The target was the tRNA-binding domain of methionine--tRNA ligase from Halalkalibacterium halodurans: DFSKVELRIAEVIDAEPVKKADRLLKIQLDLGYEKRQVVSGIAKYYSPSDLIGKKVICVTNLKPVKLRGELSQGMILAGSEGDQLRLATVDGALPNGSLVK

The starting binder was an antibody Fv: VH: EVQLVESGGGLVQPGGSLRLSCAASGFSIRDLQMNWVRQAPGKGLEWVGEIGSKAGNYTTHYAESVKGRFTISRDDSKNSLYLQMNSLKTEDTAVYYCARFLNGFDFFGRVIDGENPWGQGTTVTVSS VL: DIVMTQTPLSLSVTPGQPASISCKSSQSLSEGYENNFLNWVLQKPGQSPQRLIYEASNRASGVPDRFSGSGSGTDFTLKISRVEAEDVGVYYCMQDLDDPTFGQGTKLEIK

A model of the two together, with the target as the first chain:
Amino acid sequence: DFSKVELRIAEVIDAEPVKKADRLLKIQLDLGYEKRQVVSGIAKYYSPSDLIGKKVICVTNLKPVKLRGELSQGMILAGSEGDQLRLATVDGALPNGSLVK
Amino acid sequence: EVQLVESGGGLVQPGGSLRLSCAASGFSIRDLQMNWVRQAPGKGLEWVGEIGSKAGNYTTHYAESVKGRFTISRDDSKNSLYLQMNSLKTEDTAVYYCARFLNGFDFFGRVIDGENPWGQGTTVTVSS
Amino acid sequence: DIVMTQTPLSLSVTPGQPASISCKSSQSLSEGYENNFLNWVLQKPGQSPQRLIYEASNRASGVPDRFSGSGSGTDFTLKISRVEAEDVGVYYCMQDLDDPTFGQGTKLEIK
């Protein structure tokens, strides 16, 4: 089942709050071969400015959905413990769009 | 204890004005969208309007029946919500509640539970 | 505006018996990861409203498990498996997909 999930490195190039939704951000990701928007309830943990430039791990093969009118074309990964959440990333430099296994 | 308490209701003549307040305690409204709802005597619930948080640019929306006459505001430093009612009509006679309609969103954008308190209400009577 | 229509508007139920309330919306309340922006609210006599069900089928904290919600899209149902005296009041469905709107209410009484 894990092999069915496609994970790739992406860079956050922009983030903005979603209107009419507490704590949702719309996040623009650069996957190298394309750019995508994802929507995440991450505003409790990160401000938009904290996110820009970060490398994240994106699930790239999910069915797109809309949330509060905003298109989401993936999910980003994080670790959490209690009330803390931290984005998952790679240790070192890799091109945007690189596969994660 | 999570609580919302409305105040400022009373008797007012048609065409008059009244300002309602809602004080929150036990939680902060700073990051939350907040709402006013009313209930005319013997009638059902009617949404009056909403005001977004700072992240939502404090955007307000109103029911058509009150648009142009009612204004919602907030003071996050006082943890308070306000409803300014102008050009009041007898049809505005109701118990007014402040409420939080927060359905939380998790990291994945799925709806999760949140505390959704309603205040105890304050009565507005518009009568000659 | 999204119109919410409840049926019945009044119920009279023998204690211990089931009750069922229907709510229909004028447009789909579904968005995102199969979220349905439909809530059920109870107003007991002389009290402020209180939330029972959020997201069509999830019980709010402290709500007894005899209450259950179901449905999706435009058709929703609240069921009480065994009505108790404390369940009397007016039940409202409410959508929060857009500017909130409420159904007309269903008054539940014990006979």

The site included two charged target loops, one carrying Lys20, Asp22 and Arg23, the other Lys66, Leu67 and Arg68. The antibody's CDR-H3 reached between them toward a hydrophobic patch around the target's Ile76, Ala78 and Leu85.

Numbering is sequential along each chain. Antibody residues are marked VH or VL, and unmarked residues belong to the target. Every structure and effect on binding described here was computed, not measured.

## Mutant 1: VH 56 and VL 37

Histidine went in place of VH Gly56, which had no stable target contact, and tyrosine in place of VL Phe37, which lay against Arg68. For binding, the pair was predicted to be beneficial, and this mutant became the working design.

VH His56 packed against Pro17 and hydrogen-bonded to the Val18 backbone, while VL Tyr37 stayed on Arg68. The histidine's contacts offered a plausible explanation, but neither substitution was tested alone.

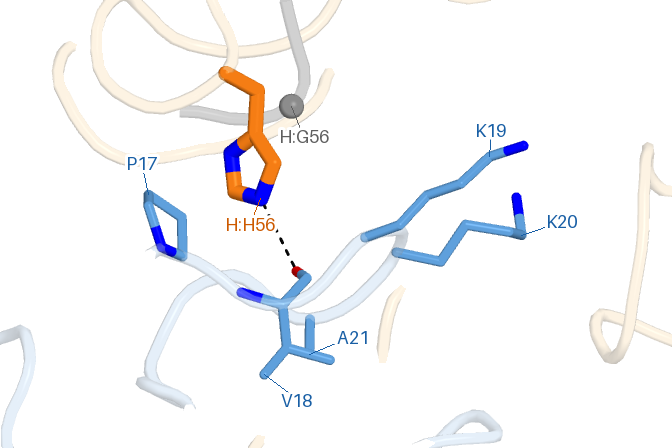
Histidine (orange) in place of VH Gly56 (gray), with target residues Pro17 to Ala21 (blue). Dashes in these pictures mark polar contacts in a single prediction; the text follows the consensus of the predictions, so the two can differ.

## Mutant 2: VH 50

Glutamine was put in place of VH Glu50, which formed a salt bridge with Lys20. Taken alone, this variant was expected to bind less tightly than the working design, and it was dropped.

Glutamine only grazed Lys20. Since it is similar in size to glutamate but neutral, the lost charge pairing was the likely cause.

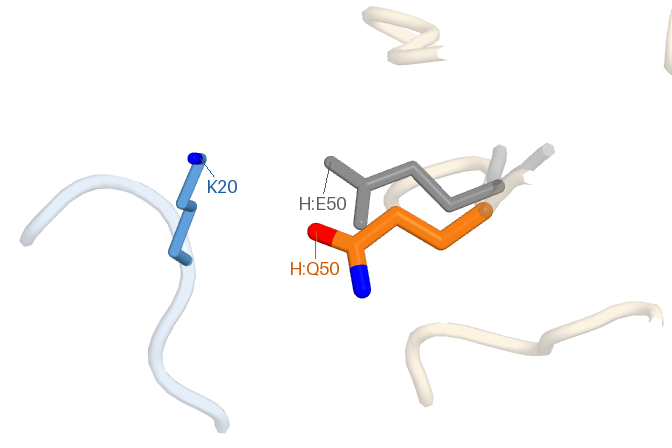
Glutamine in place of VH Glu50, beside target Lys20.

## Mutant 3: VH 32, 56, 106 and VL 37

This mutant had tyrosine in place of VH Leu32, phenylalanine in place of VH His56, tyrosine in place of VH Asp106 and glutamate in place of VL Tyr37. The old residues touched, respectively, Asp22, Pro17 and Val18, Gly41 (faintly), and Arg68. Per the model, binding moved sharply downward, and the set was discarded.

The complex could not be modelled with confidence, so no contacts were available to explain the loss.

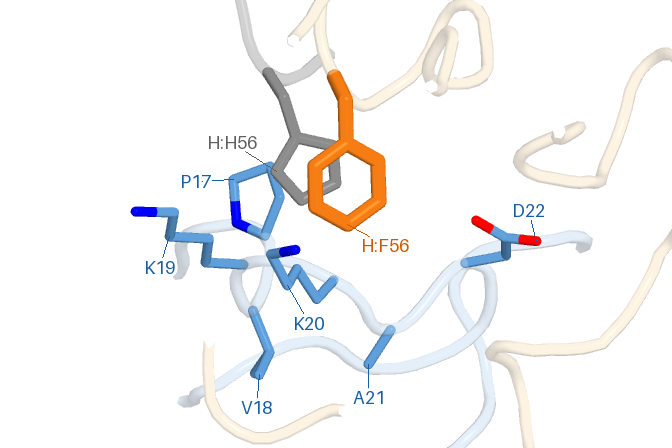
Phenylalanine in place of VH His56, with target residues Pro17 to Asp22.

## Mutant 4: VH 31 and 107

Asparagine stood in place of VH Asp31, a salt-bridge partner of Arg23, and methionine in place of VH Phe107, which covered Ile42, Ile76, Ala78 and Leu85 and made backbone hydrogen bonds to Ser40 and Gly41. With both, predicted binding came out about equal to the working design's, and neither was kept.

The salt bridge disappeared, but methionine still covered much of the patch, suggesting that a flexible hydrophobic side chain could stand in for the ring.

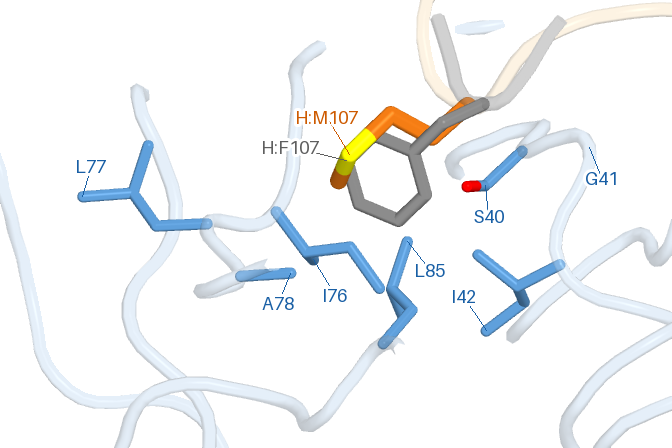
Methionine in place of VH Phe107, with target Ser40, Ile76, Ala78 and Leu85.

## Mutant 5: VL 97

Here threonine was examined in place of VL Leu97, which only brushed Lys20 and Arg68. Computed binding was essentially unaffected, so leucine stayed.

Threonine made just a glancing contact with Arg68. Probably neither side chain contributed much.

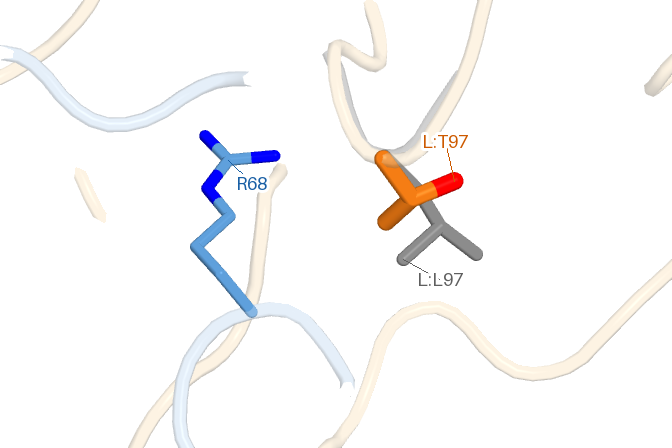
Threonine in place of VL Leu97, near target Arg68.

## Mutant 6: VL 32

Tyrosine went in place of VL Gly32, which had no persistent target contact. For binding, the substitution was modelled as neutral, and it was not retained.

The ring rested on Val65 and Lys66, and VL Tyr33 also met Val65. Extra contact in this area apparently brought little net benefit.

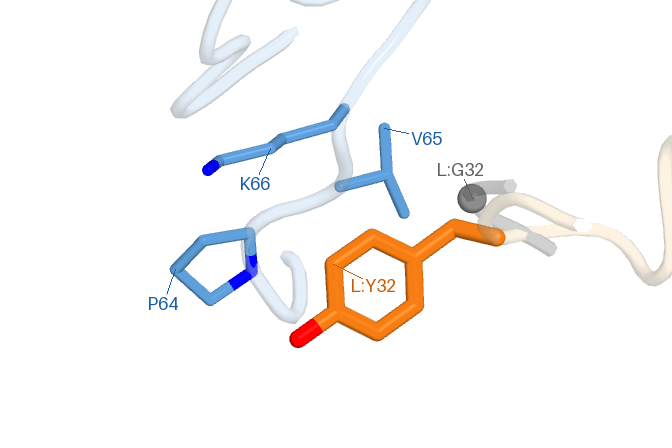
Tyrosine in place of VL Gly32, with target Pro64, Val65 and Lys66.

## Mutant 7: VH 105

Tyrosine was put in place of VH Phe105, which sat against Ala21 and Leu24. This variant was expected to bind more tightly than the working design, and replaced it.

Tyrosine touched the same two residues, so the contacts did not explain the gain. Its hydroxyl may have suited the charged surroundings, and later models showed a hydrogen bond to Arg68.

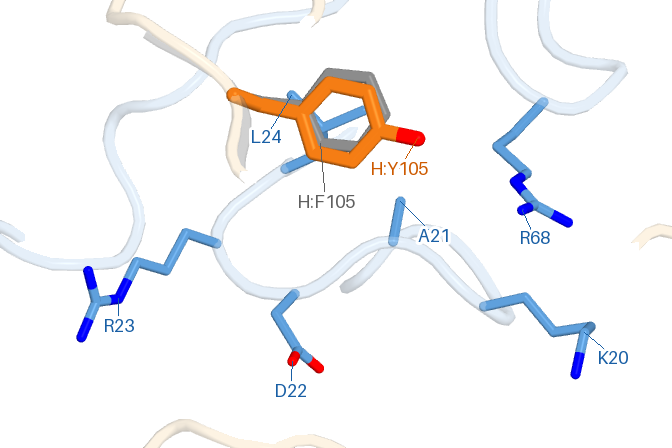
Tyrosine in place of VH Phe105, with target Ala21, Leu24 and Arg68.

## Mutant 8: VH 104

Aspartate stood in place of VH Gly104, which made no lasting target contact. Per the model, binding moved upward, and the substitution was carried forward.

Aspartate lay against Arg23 and formed a salt bridge with it. This pairing probably supplied the gain, and may have offset the positive charge of VH Arg100, now also near Arg23.

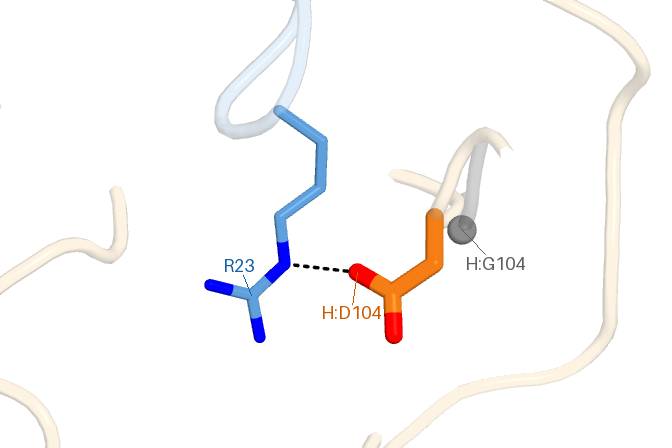
Aspartate in place of VH Gly104, beside target Arg23.

## Mutant 9: VH 31, 32 and VL 97, 98

Asparagine went in place of VH Asp31, which grazed Asp22 and Arg23, and valine in place of VH Leu32, which leaned on Asp22. With them came glycine in place of VL Leu97, marginally touching Lys20 and Arg68, and proline in place of VL Asp98, whose backbone hydrogen-bonded to Lys20. Predicted binding came out weaker, leaving the working design unchanged.

The VH contacts persisted. VL Pro98 lost hold of Lys20, although VL Gly97 gained a backbone bond to it. Adjacent glycine and proline may have disturbed CDR-L3, but no substitution was isolated.

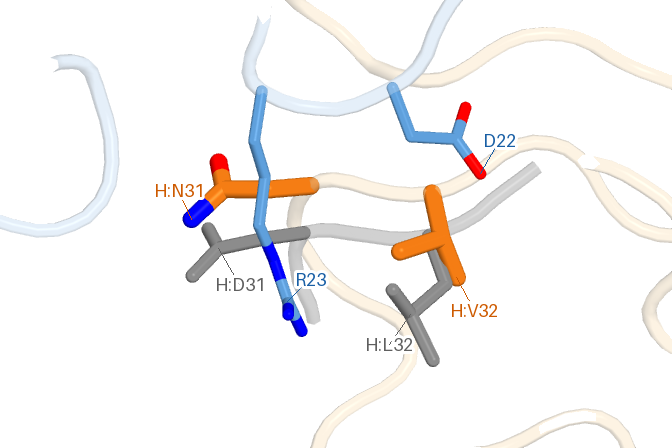
Valine in place of VH Leu32 and asparagine in place of VH Asp31, with target Asp22 and Arg23.

## Mutant 10: VH 55

Here leucine was examined in place of VH Ala55, which scarcely reached Pro17. Computed binding was enhanced, and leucine joined the working design.

It packed against Pro17, Leu25 and Pro48, probably burying a nonpolar surface that alanine was too short to cover.

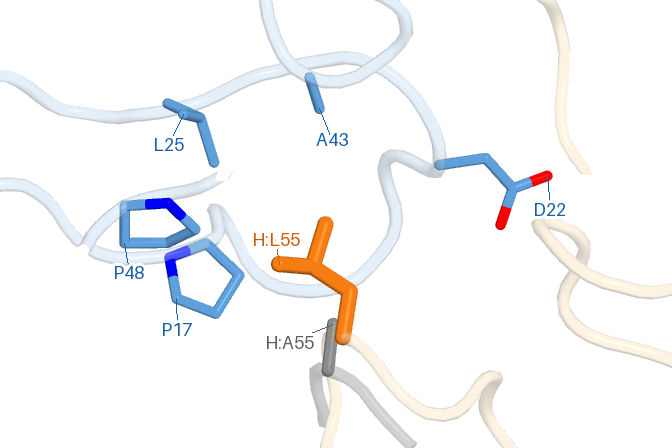
Leucine in place of VH Ala55, with target Pro17, Leu25 and Pro48.

## Mutant 11: VH 101, 109, 114 and VL 97

Leucine went in place of VH Phe101 and serine in place of VH Gly114, both without stable target contacts. Alanine went in place of VH Gly109, which skimmed Leu24, Gly41 and Leu67, and phenylalanine in place of VL Leu97, which skimmed Lys20 and Arg68. For binding, the combination was predicted to be beneficial, and all four were kept.

Of these, only VH Ala109 gained a contact, with Val39, while elsewhere VH Tyr105 and VL Glu31 settled against Leu67. Snugger packing was a plausible reason, though the credit belonged to the group.

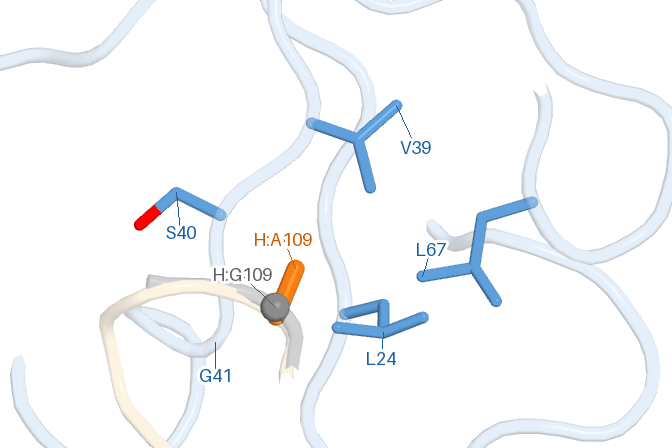
Alanine in place of VH Gly109, with target Leu24, Val39 and Leu67.

## Mutant 12: VH 50, 105, 106 and VL 37

Arginine stood in place of VH Glu50, by now only grazing Lys20, and phenylalanine in place of VH Tyr105, which contacted Ala21, Leu24, Leu67 and Arg68. Leucine stood in place of VH Asp106, backbone-bonded to Gly41, and threonine in place of VL Tyr37, which lay on Arg68 and bonded to its backbone. This variant was expected to bind far less tightly than the working design and was rejected.

VH Leu106 kept the backbone bond, but VH Arg50 found no partner, and both tyrosine hydrogen bonds to Arg68 vanished. A looser hold on Arg68 and charge reversal near Lys20 may both have contributed.

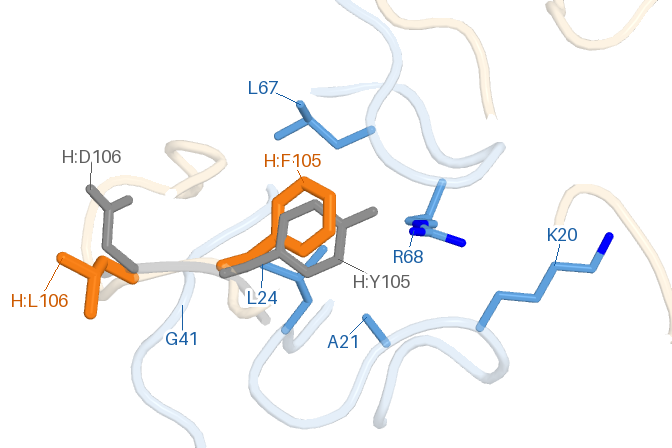
Phenylalanine in place of VH Tyr105 and leucine in place of VH Asp106, with target Leu24, Gly41 and Arg68.

## Mutant 13: VH 102

Tyrosine was put in place of VH Leu102, which rested against Lys20. Per the model, binding moved neither up nor down, and leucine remained.

Tyrosine kept that packing and added a hydrogen bond to Lys20, but VL Asp98 lost its own bond to the lysine. The exchange may have cancelled out.

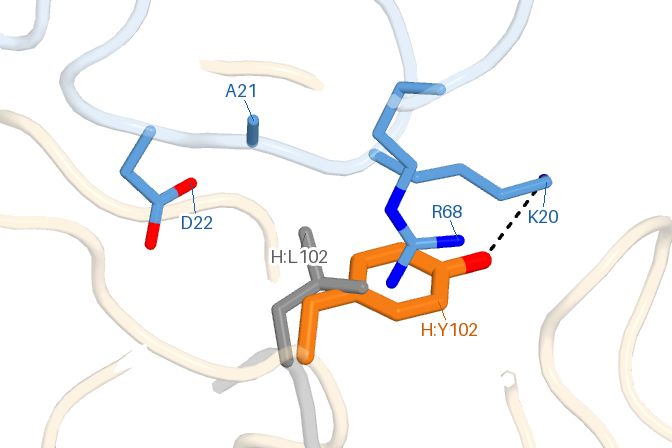
Tyrosine in place of VH Leu102, with target Lys20, Ala21 and Asp22.

## Mutant 14: VH 55 and 109

Methionine went in place of VH Leu55, which covered Pro17, Leu25 and Pro48, and tyrosine in place of VH Ala109, which touched Val39. Predicted binding came out much weaker than for the working design, and both were dropped.

Methionine touched Pro17 and Ala43 but lost Leu25 and Pro48. Tyrosine contacted Val39, Leu67, Gly74 and Met75, yet the bonds from VH Tyr105 to Arg68 and VH Asp106 to Gly41 disappeared. Its bulk may have displaced CDR-H3.

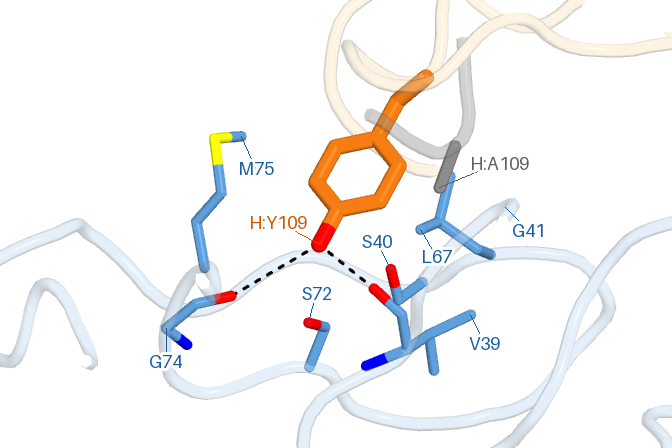
Tyrosine in place of VH Ala109, with target Val39, Leu67, Gly74 and Met75.

## Mutant 15: VH 105 and 106

Here arginine was examined in place of VH Tyr105, which engaged Ala21, Leu24, Leu67 and Arg68, with phenylalanine in place of VH Asp106, the backbone partner of Gly41. Computed binding was diminished, and the working design stood.

Arginine made no stable contact, and phenylalanine took over Leu24, Leu67 and Arg68. VH Phe107 lost its hold on Ser40, Gly41 and Ile42, suggesting a costly shift of the loop.

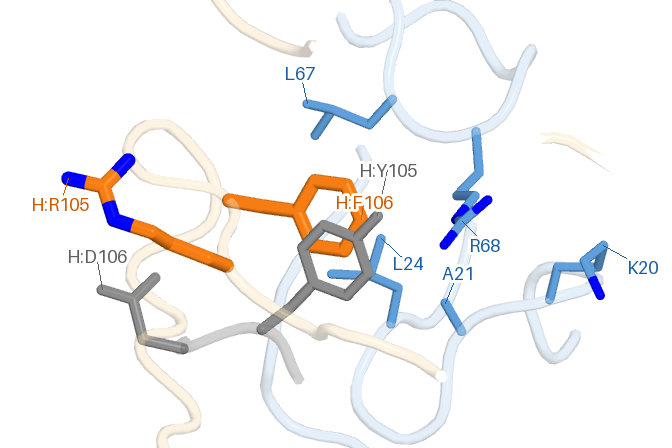
Arginine in place of VH Tyr105 and phenylalanine in place of VH Asp106, with target Leu24, Leu67 and Arg68.

## The overall picture

The best design was mutant 11, predicted to bind far better than the start: VH: EVQLVESGGGLVQPGGSLRLSCAASGFSIRDLQMNWVRQAPGKGLEWVGEIGSKLHNYTTHYAESVKGRFTISRDDSKNSLYLQMNSLKTEDTAVYYCARLLNDYDFFARVIDSENPWGQGTTVTVSS VL: DIVMTQTPLSLSVTPGQPASISCKSSQSLSEGYENNYLNWVLQKPGQSPQRLIYEASNRASGVPDRFSGSGSGTDFTLKISRVEAEDVGVYYCMQDFDDPTFGQGTKLEIK

It carried VH Leu55, VH His56, VH Leu101, VH Asp104, VH Tyr105, VH Ala109, VH Ser114, VL Tyr37 and VL Phe97, and its interface was modelled with confidence.

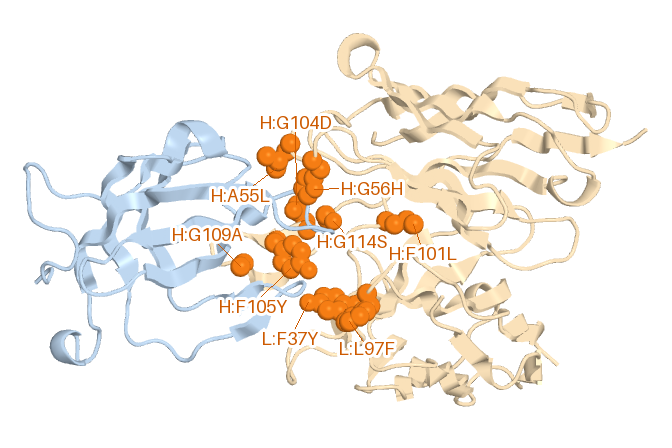
The final complex, with the target pale blue, the binder pale orange and side chains differing from the start as orange spheres.

The predictions favored a CDR-H3 with a large hydrophobic residue at VH 107 on the Ile76 patch and a backbone bonded to Ser40 and Gly41. Single substitutions supported tyrosine at VH 105, leucine at VH 55, and acidic residues at VH 104 and VH 50, facing Arg23 and Lys20 respectively. Histidine at VH 56 by Pro17, alanine at VH 109 by Val39 and tyrosine at VL 37 on Arg68 were favored only within combinations.

The predictions argued against neutralizing VH Glu50 and, less conclusively, against bulk at VH 109, arginine at VH 105, glycine with proline at VL 97 and 98, or losing the ring at VL 37. They tended to reward side chains that matched the local charge or nonpolar surface, whereas added contact alone was not enough.